# An antibody Fv against archaeal MazG

An aspartate lies at the centre of this site on archaeal MazG nucleotide pyrophosphohydrolase, in a loop that follows an acidic helix. All structures and outcomes below are model predictions, and none has been tested by experiment.

Target: MNDQQAAVADFVETYDLETPPEFRLLDLVSEVGELAKDANTSTEYGTEPEELALASDEIGDVLFATLALADSLDIDAEAALEEALEKYERRMDADETPGSAE

Starting Fv: VH: EVQLQQSGAELVKPGASVKLSCTASGFTITRHTMHWVKQRPEQGLEWIGRIGLRRGSIKYDPKFQGKATITADTSSNAAYLQLSSLTSEDTAVYFCARRSFGLAYWGQGTLVTVSS VL: DIVLTQSPASLAVSLGQRATISCRASESLTVKKDINLHWYQQKPGQPPKLLIYRASNLQSGIPTRFSGSGSRTDFTLTINPVEADDVATYYCQQAGSPVIAFGGGTKLEIK

Folding the sequences together gives this model.
Amino acid sequence: MNDQQAAVADFVETYDLETPPEFRLLDLVSEVGELAKDANTSTEYGTEPEELALASDEIGDVLFATLALADSLDIDAEAALEEALEKYERRMDADETPGSAE
Amino acid sequence: EVQLQQSGAELVKPGASVKLSCTASGFTITRHTMHWVKQRPEQGLEWIGRIGLRRGSIKYDPKFQGKATITADTSSNAAYLQLSSLTSEDTAVYFCARRSFGLAYWGQGTLVTVSS
Amino acid sequence: DIVLTQSPASLAVSLGQRATISCRASESLTVKKDINLHWYQQKPGQPPKLLIYRASNLQSGIPTRFSGSGSRTDFTLTINPVEADDVATYYCQQAGSPVIAFGGGTKLEIK
């Protein structure tokens, strides 16, 4: 990974787009919201599936925003994902709780 | 408070080299991008290049490729601009600046005079 | 390479009136969703001072009589009303490409 995070960081630095982490988080929320809105609108609430190409572009925007946020916090996104997957596997092994375990 | 303190004025001969310094206080340069800008007497601003230490990136305007070398030293929290093979066209004030939104913080400038 | 054309080269305005400075880019300055055009003021013997970032955002500490507008390739800095303290040279700057550049500058004088 982290060729992709490095590419995002290079883009951000090259084009003067560096932004405080709290605005990076707001940007991420905005991109997820746009994806959801366009999925509803473009499919006419599930009746027109031809808009897959638009969803692909907006997935890229969400990925960009996620990697930019991680980089602004000095977090290695690949390592963070690996850590999350290990946590999910431990929950599967622990299997049964009324609440979540870490 | 963010401050950029530049080295003093330089009087140099044609063909020589000079190295200018820009020392940061109130922040660490390793978390920011540092820029250098040239201004000839009674003329406009010319961007020379930048160094970003988080990613180790350096970029120059092609006009300064081979003329300017930008470096930094994290232990002294300073950025440097070296100018080589000086000519009268290099006589100018040289500014360092730190990016925030735009170039929000500037050093006081260093006058370099190239005189035969 | 993105070329900036700043006009006029000089401008004389009466105190209390409006000054308008134009900056035109050869290519769009929108990168992702940000408009990478900034405005600076420079008084003699001083470093440049950031006034407006990303076309229209007023930098902290800058009076509200300064404003910026425009999109894509055409941008305007407006000073209204002009005060004596505004005598300076004004520069636009693009960061729409990896090689950034400044406009040629506009010298503002009081007539």

H: and L: mark heavy- and light-chain residues, numbered sequentially along each chain, and target residues have no prefix. The parent sequence is the best design so far, against which each step is judged.

## The acidic loop and adjoining helix

Step 1 changes H:Thr33 to Asn, H:Gly52 to Leu, H:Arg99 to Glu and L:Asn36 to Pro, and predicted binding is weaker. The variant has no reliable pose. In the parent, H:Arg99 pairs with Asp16 and Glu18, which could repel a glutamate, and L:Asn36 makes a hydrogen bond to the Tyr15 backbone that proline cannot.

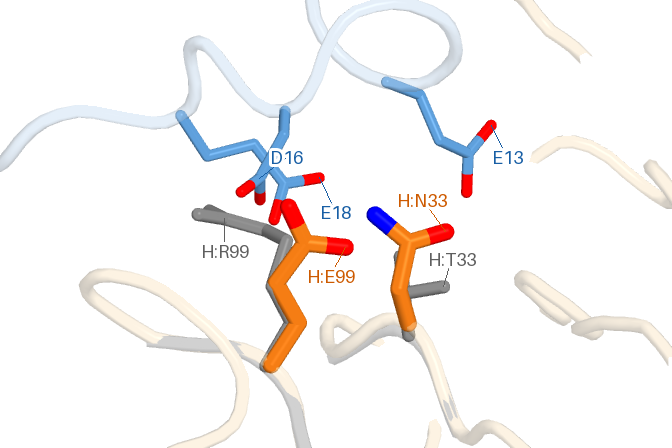
H:Arg99 to Glu and H:Thr33 to Asn, overlaid on the parent pose near Glu13, Asp16 and Glu18, with old side chains gray, new ones orange and target residues blue. Throughout, dashed lines are the polar contacts of just the one model drawn; some don't hold up in repeat predictions, and the text doesn't count them.

Step 2, with H:Thr33 to Ser, H:Arg55 to Tyr, L:Lys33 to Tyr and L:Arg54 to Glu, is expected to hurt. Its placement is uncertain. It removes the groups that link L:Lys33 to Glu31 and L:Arg54 to the Asp16 backbone, and gives up positive charge against an acidic surface.

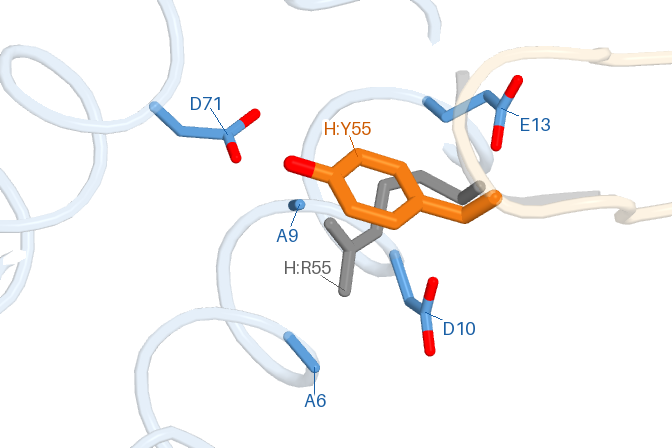
H:Arg55 to Tyr, overlaid on the parent pose near Ala6, Ala9 and Asp10.

In step 3, H:Arg50 to Gln, H:Arg55 to Phe, H:Gly102 to Trp and L:Val31 to Ser lower predicted affinity. No convincing complex emerges. Serine may cover Phe11 and Tyr15 less well than L:Val31 does, and tryptophan may not fit beside Asp16.

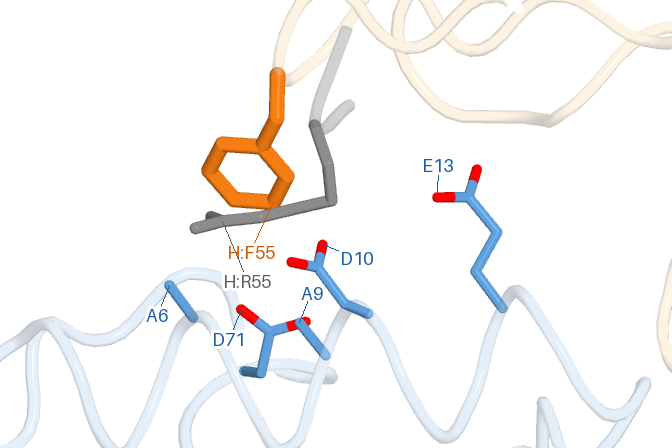
H:Arg55 to Phe, overlaid on the parent pose near Ala6, Ala9 and Asp10.

Step 4 combines H:Ser100 to Phe, H:Phe101 to His, L:Lys33 to Gly and L:Pro98 to Ser, for a predicted loss. The parent rests H:Phe101 on Pro20 and L:Pro98 on Thr14 and Tyr15. More polar replacements may weaken this packing, but the pose is too doubtful to tell.

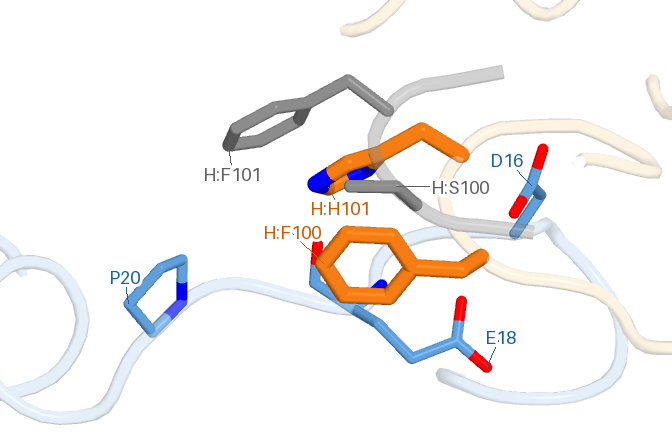
H:Phe101 to His and H:Ser100 to Phe, with Asp16, Glu18 and Pro20.

## Glu13 and the surrounding contacts

Step 5 changes only H:Thr33 to Val, and predicted binding is stronger. The threonine in CDR-H1 merely brushes Glu13 and Glu18, whereas valine packs against Glu13. Swapping a hydroxyl for a methyl probably suits the nonpolar stem of that glutamate. This variant becomes the parent sequence.

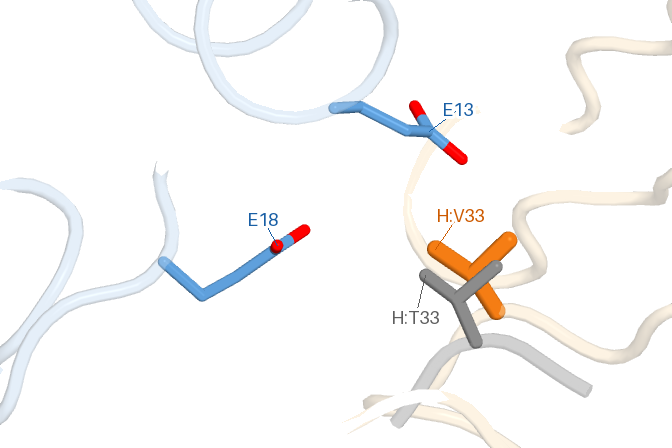
H:Thr33 to Val, with Glu13 and Glu18.

Step 6 introduces H:Arg50 to Ser, L:Lys32 to Met and L:Ala95 to Trp, and predicted affinity is much lower. The binding mode is unresolved. Methionine cannot keep the salt bridge from L:Lys32 to Glu31, and tryptophan may crowd Tyr15 and Asp16.

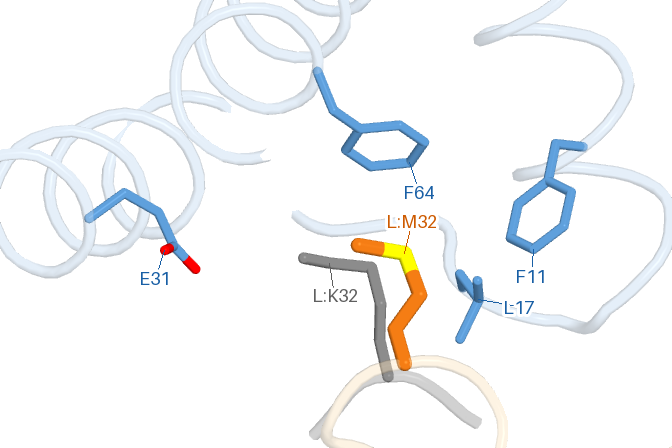
L:Lys32 to Met, with Phe11, Glu31 and Phe64.

In step 7, H:Phe101 to Leu, L:Lys33 to Gln and L:Arg54 to Leu bring a large predicted loss. No dependable pose is found. Leucine cannot reproduce the hydrogen bonds from L:Arg54 to the Asp16 and Glu18 backbone, and glutamine lacks the charge that pairs with Glu31.

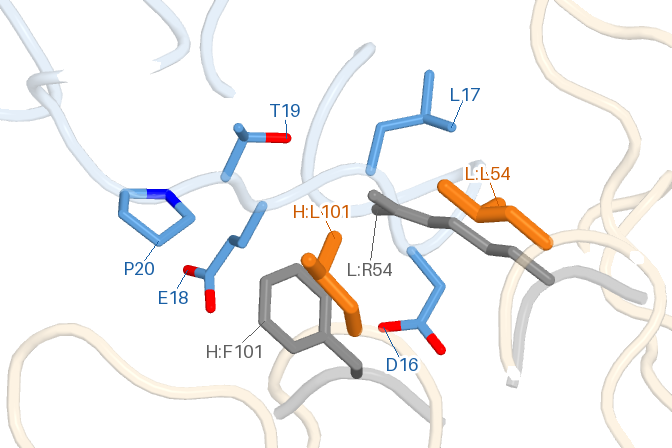
H:Phe101 to Leu and L:Arg54 to Leu, with Asp16, Glu18 and Pro20.

Step 8, with H:Arg50 to Ile, H:Gly52 to Tyr, H:Gly102 to Asn and L:Gly96 to Asn, is expected to hurt badly. The original residues only graze the stretch from Glu13 to Asp16, and the variant cannot be placed reliably. The glycines may provide clearance or backbone flexibility that these replacements lack.

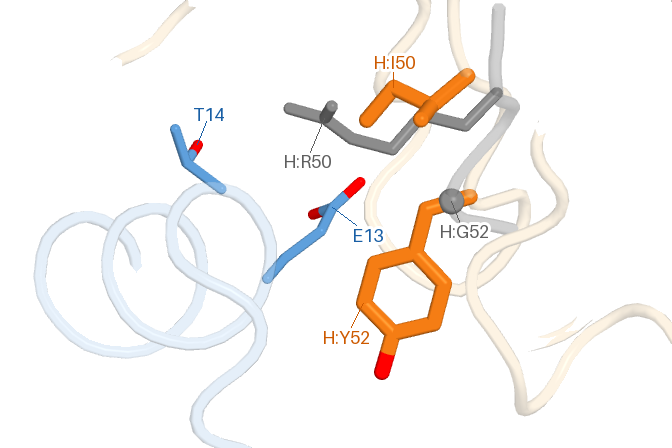
H:Gly52 to Tyr and H:Arg50 to Ile, with Glu13 and Thr14.

Step 9 changes H:Arg55 to Lys, H:Arg99 to Lys, H:Phe101 to Ile and L:Asn36 to Tyr, and predicted binding weakens. The parent's arginines pair with Asp10 and Asp71, and with Asp16 and Glu18, respectively. Lysine preserves their charge, but without a trustworthy pose the cause remains open.

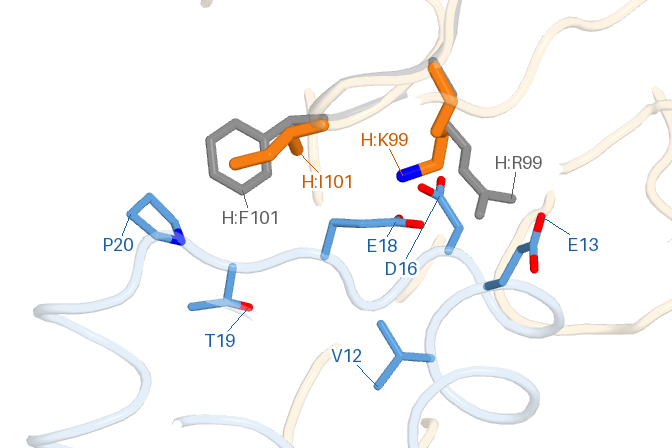
H:Arg99 to Lys and H:Phe101 to Ile, overlaid on the parent pose near Glu13, Asp16, Glu18 and Pro20.

Step 10 tests H:Arg55 to Leu alone, and predicted affinity is essentially unchanged. Arginine in CDR-H2 touches Met1 and Ala9 and forms salt bridges with Asp10 and Asp71, while leucine lies against Ala9 and Glu13. The new packing may offset the lost charge pairs. The parent sequence is retained.

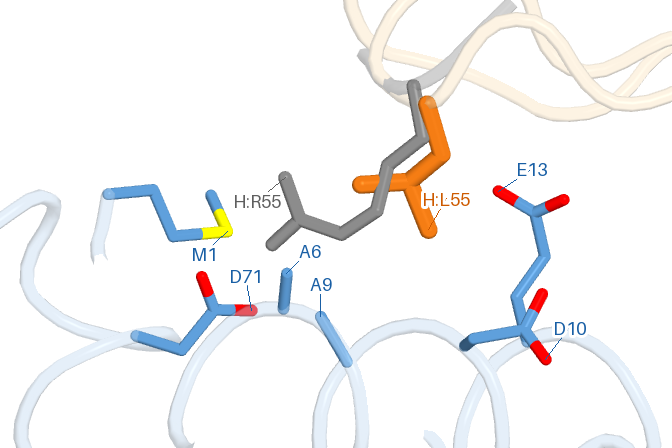
H:Arg55 to Leu, with Ala9, Asp10, Glu13 and Asp71.

## From Tyr15 to the heavy-chain loops

Step 11 pairs H:Phe101 to Tyr with L:Asn36 to Leu, and predicted affinity rises. L:Leu36 trades a hydrogen bond with the Tyr15 backbone for packing on Tyr15 and Leu17, a plausible match to their nonpolar surfaces. H:Tyr101 only skims the loop, where phenylalanine packed on Pro20. Neither mutation is isolated, and both are carried forward.

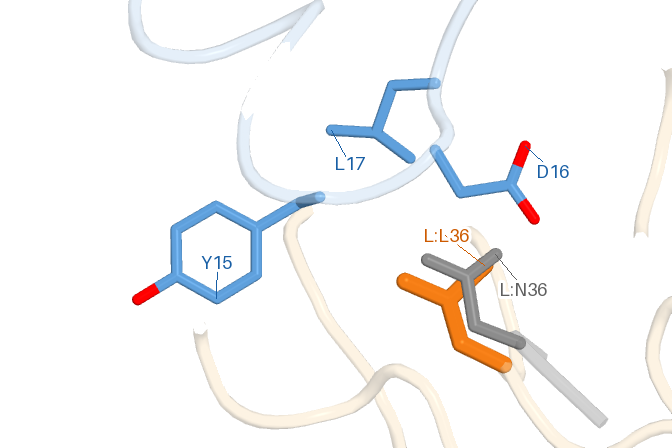
L:Asn36 to Leu, with Tyr15, Asp16 and Leu17.

Step 12 changes H:Arg55 to Leu, H:Arg99 to Gln, H:Ala104 to Asn and L:Gln59 to Arg, a combination expected to help. H:Leu55 gives up the Asp10 salt bridge and packs along Ala9, Asp10 and Glu13. H:Gln99 loses the salt bridges to Asp16 and Glu18 but still touches Asp16 and bonds to the Glu13 backbone. The other two positions make no lasting target contact.

Nearby, H:Ser100 gains a hydrogen bond to Glu18, and the H:Tyr101 backbone gains one to Asp16. H:Arg54 picks up Glu13 while losing Asp74 and the Asp71 backbone, and H:Ser57 releases Glu13. The benefit may come from this rearrangement as a whole. All four mutations enter the parent sequence.

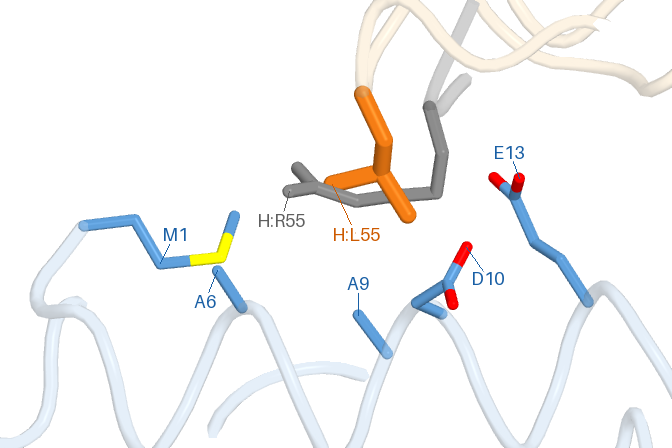
H:Arg55 to Leu, with Ala9, Asp10 and Glu13.

In step 13, H:Gly52 to Ser, L:Lys32 to Leu and L:Ala95 to Gln give a predicted gain. The small serine adds a hydrogen bond to Glu13, and L:Leu32 preserves packing on Phe11 and Phe64. L:Gln95 reaches further than alanine, bonding to the Thr14 backbone and lying against Tyr15 and Asp16. H:Ser57 and H:Lys59 now engage Asp10, and H:Lys59 also bonds to Thr14, while L:Lys33 loses Glu31. The added polar contacts may explain the result, and the three mutations are kept together.

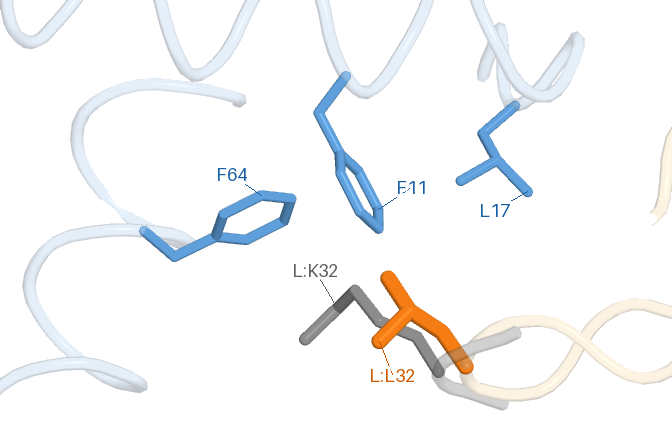
L:Lys32 to Leu, with Phe11, Leu17 and Phe64.

## Charged contacts along the helix and loop

Step 14 changes H:Arg50 to Lys and L:Leu36 to Lys, and predicted binding is far weaker. H:Arg50 pairs with Glu13 in the current parent, but lysine hardly reaches it, and H:Lys59 loses its bond to Thr14. L:Lys36 still packs on Tyr15 and Leu17 and adds a bond to the Asp16 backbone. The lost salt bridge, or the cost of placing a charge on that nonpolar patch, may outweigh this.

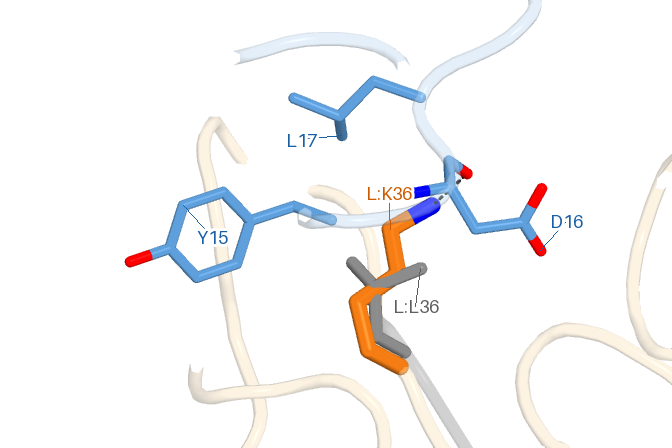
L:Leu36 to Lys, with Tyr15, Asp16 and Leu17.

Step 15, with H:Val33 to Lys and L:Lys33 to His, is expected to hurt. H:Lys33 packs on Glu13 as valine does, without forming a salt bridge. L:His33 leaves the target, removing the parent's charge pair with Asp27. Either change could be responsible.

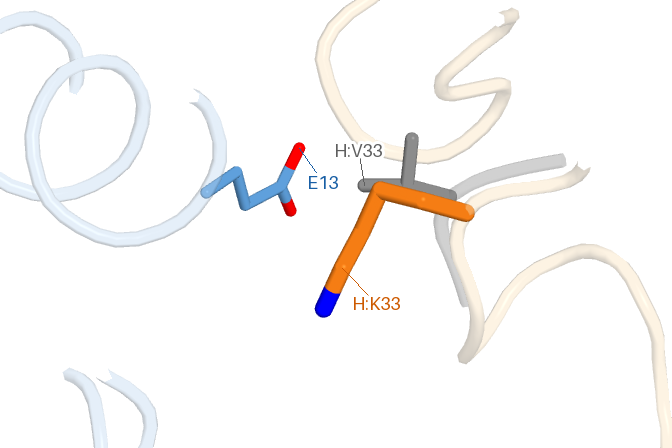
H:Val33 to Lys, with Glu13.

Step 16 changes only L:Arg54 to Ser, and predicted affinity falls. This CDR-L2 arginine bonds to the Asp16 and Glu18 backbone and rests on Leu17. Serine makes no steady contact, probably because it is too short to reach the loop.

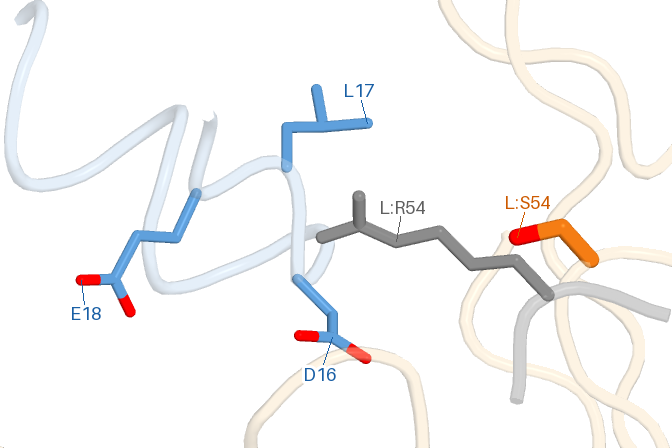
L:Arg54 to Ser, with Asp16, Leu17 and Glu18.

In step 17, H:Arg50 to Ile and L:Leu36 to Arg produce a predicted loss. Isoleucine abandons Glu13. L:Arg36 bonds to the Tyr15 and Asp16 backbone but no longer packs on Tyr15, and the links from H:Ser57 to Asp10 and L:Lys33 to Asp27 disappear. As in step 14, a new salt bridge from L:Arg54 to Asp16 appears not to compensate.

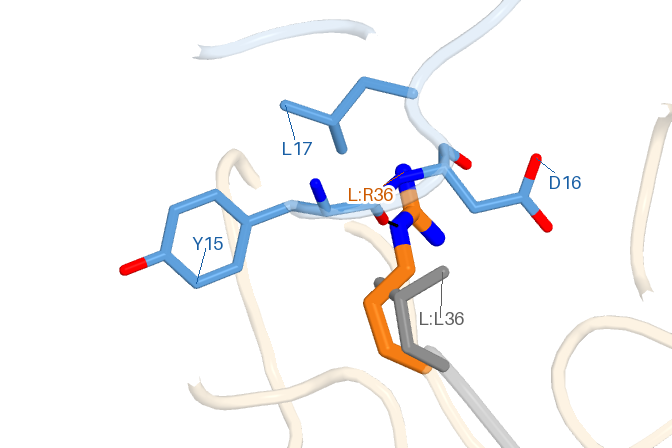
L:Leu36 to Arg, with Tyr15, Asp16 and Leu17.

## What the site favors

The best design is the step 13 variant, which also carries the mutations from steps 5, 11 and 12. Its predicted binding is far stronger than that of the starting Fv, although confidence in the modelled interface is moderate.

Final Fv: VH: EVQLQQSGAELVKPGASVKLSCTASGFTITRHVMHWVKQRPEQGLEWIGRISLRLGSIKYDPKFQGKATITADTSSNAAYLQLSSLTSEDTAVYFCARQSYGLNYWGQGTLVTVSS VL: DIVLTQSPASLAVSLGQRATISCRASESLTVLKDILLHWYQQKPGQPPKLLIYRASNLRSGIPTRFSGSGSRTDFTLTINPVEADDVATYYCQQQGSPVIAFGGGTKLEIK

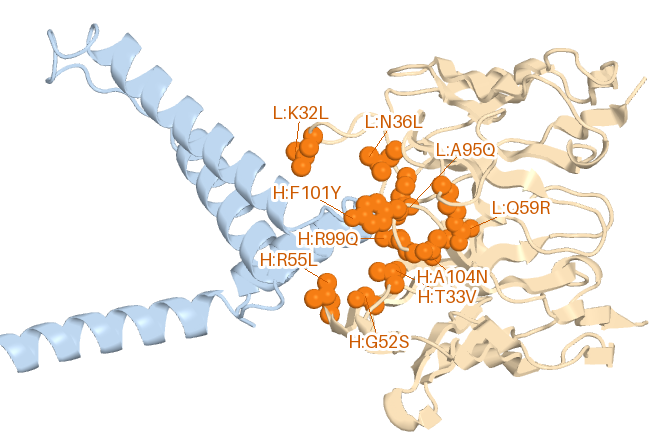
The final complex, with the target pale blue, the Fv pale orange and side chains that differ from the start shown as orange spheres.

The predictions favor a mixture of packing and polar contacts around Glu13. H:Val33 and H:Leu55 supply aliphatic surface, H:Ser52 a small hydrogen-bond donor, and H:Arg50 and H:Arg54 positive charge. H:Ser57 and H:Lys59 meet Asp10, and L:Lys33 meets Asp27.

The loop from Tyr15 to Glu18 suits hydrogen-bonding partners, including a long donor at L:Arg54, neutral amides at H:Gln99 and L:Gln95, and the CDR-H3 backbone. Phe11, Tyr15, Leu17 and Phe64 are covered by the nonpolar L:Val31, L:Leu32 and L:Leu36. Only H:Val33 and L:Arg54 have their advantage shown by single mutations.

The predictions argue against shortening L:Arg54. With less certainty, since these changes occur in combinations, they also disfavor replacing H:Arg50, putting a charge at L:36, or adding bulky side chains at H:52 and H:102. Despite the acidic surface, they favor positive charge only where it is well placed.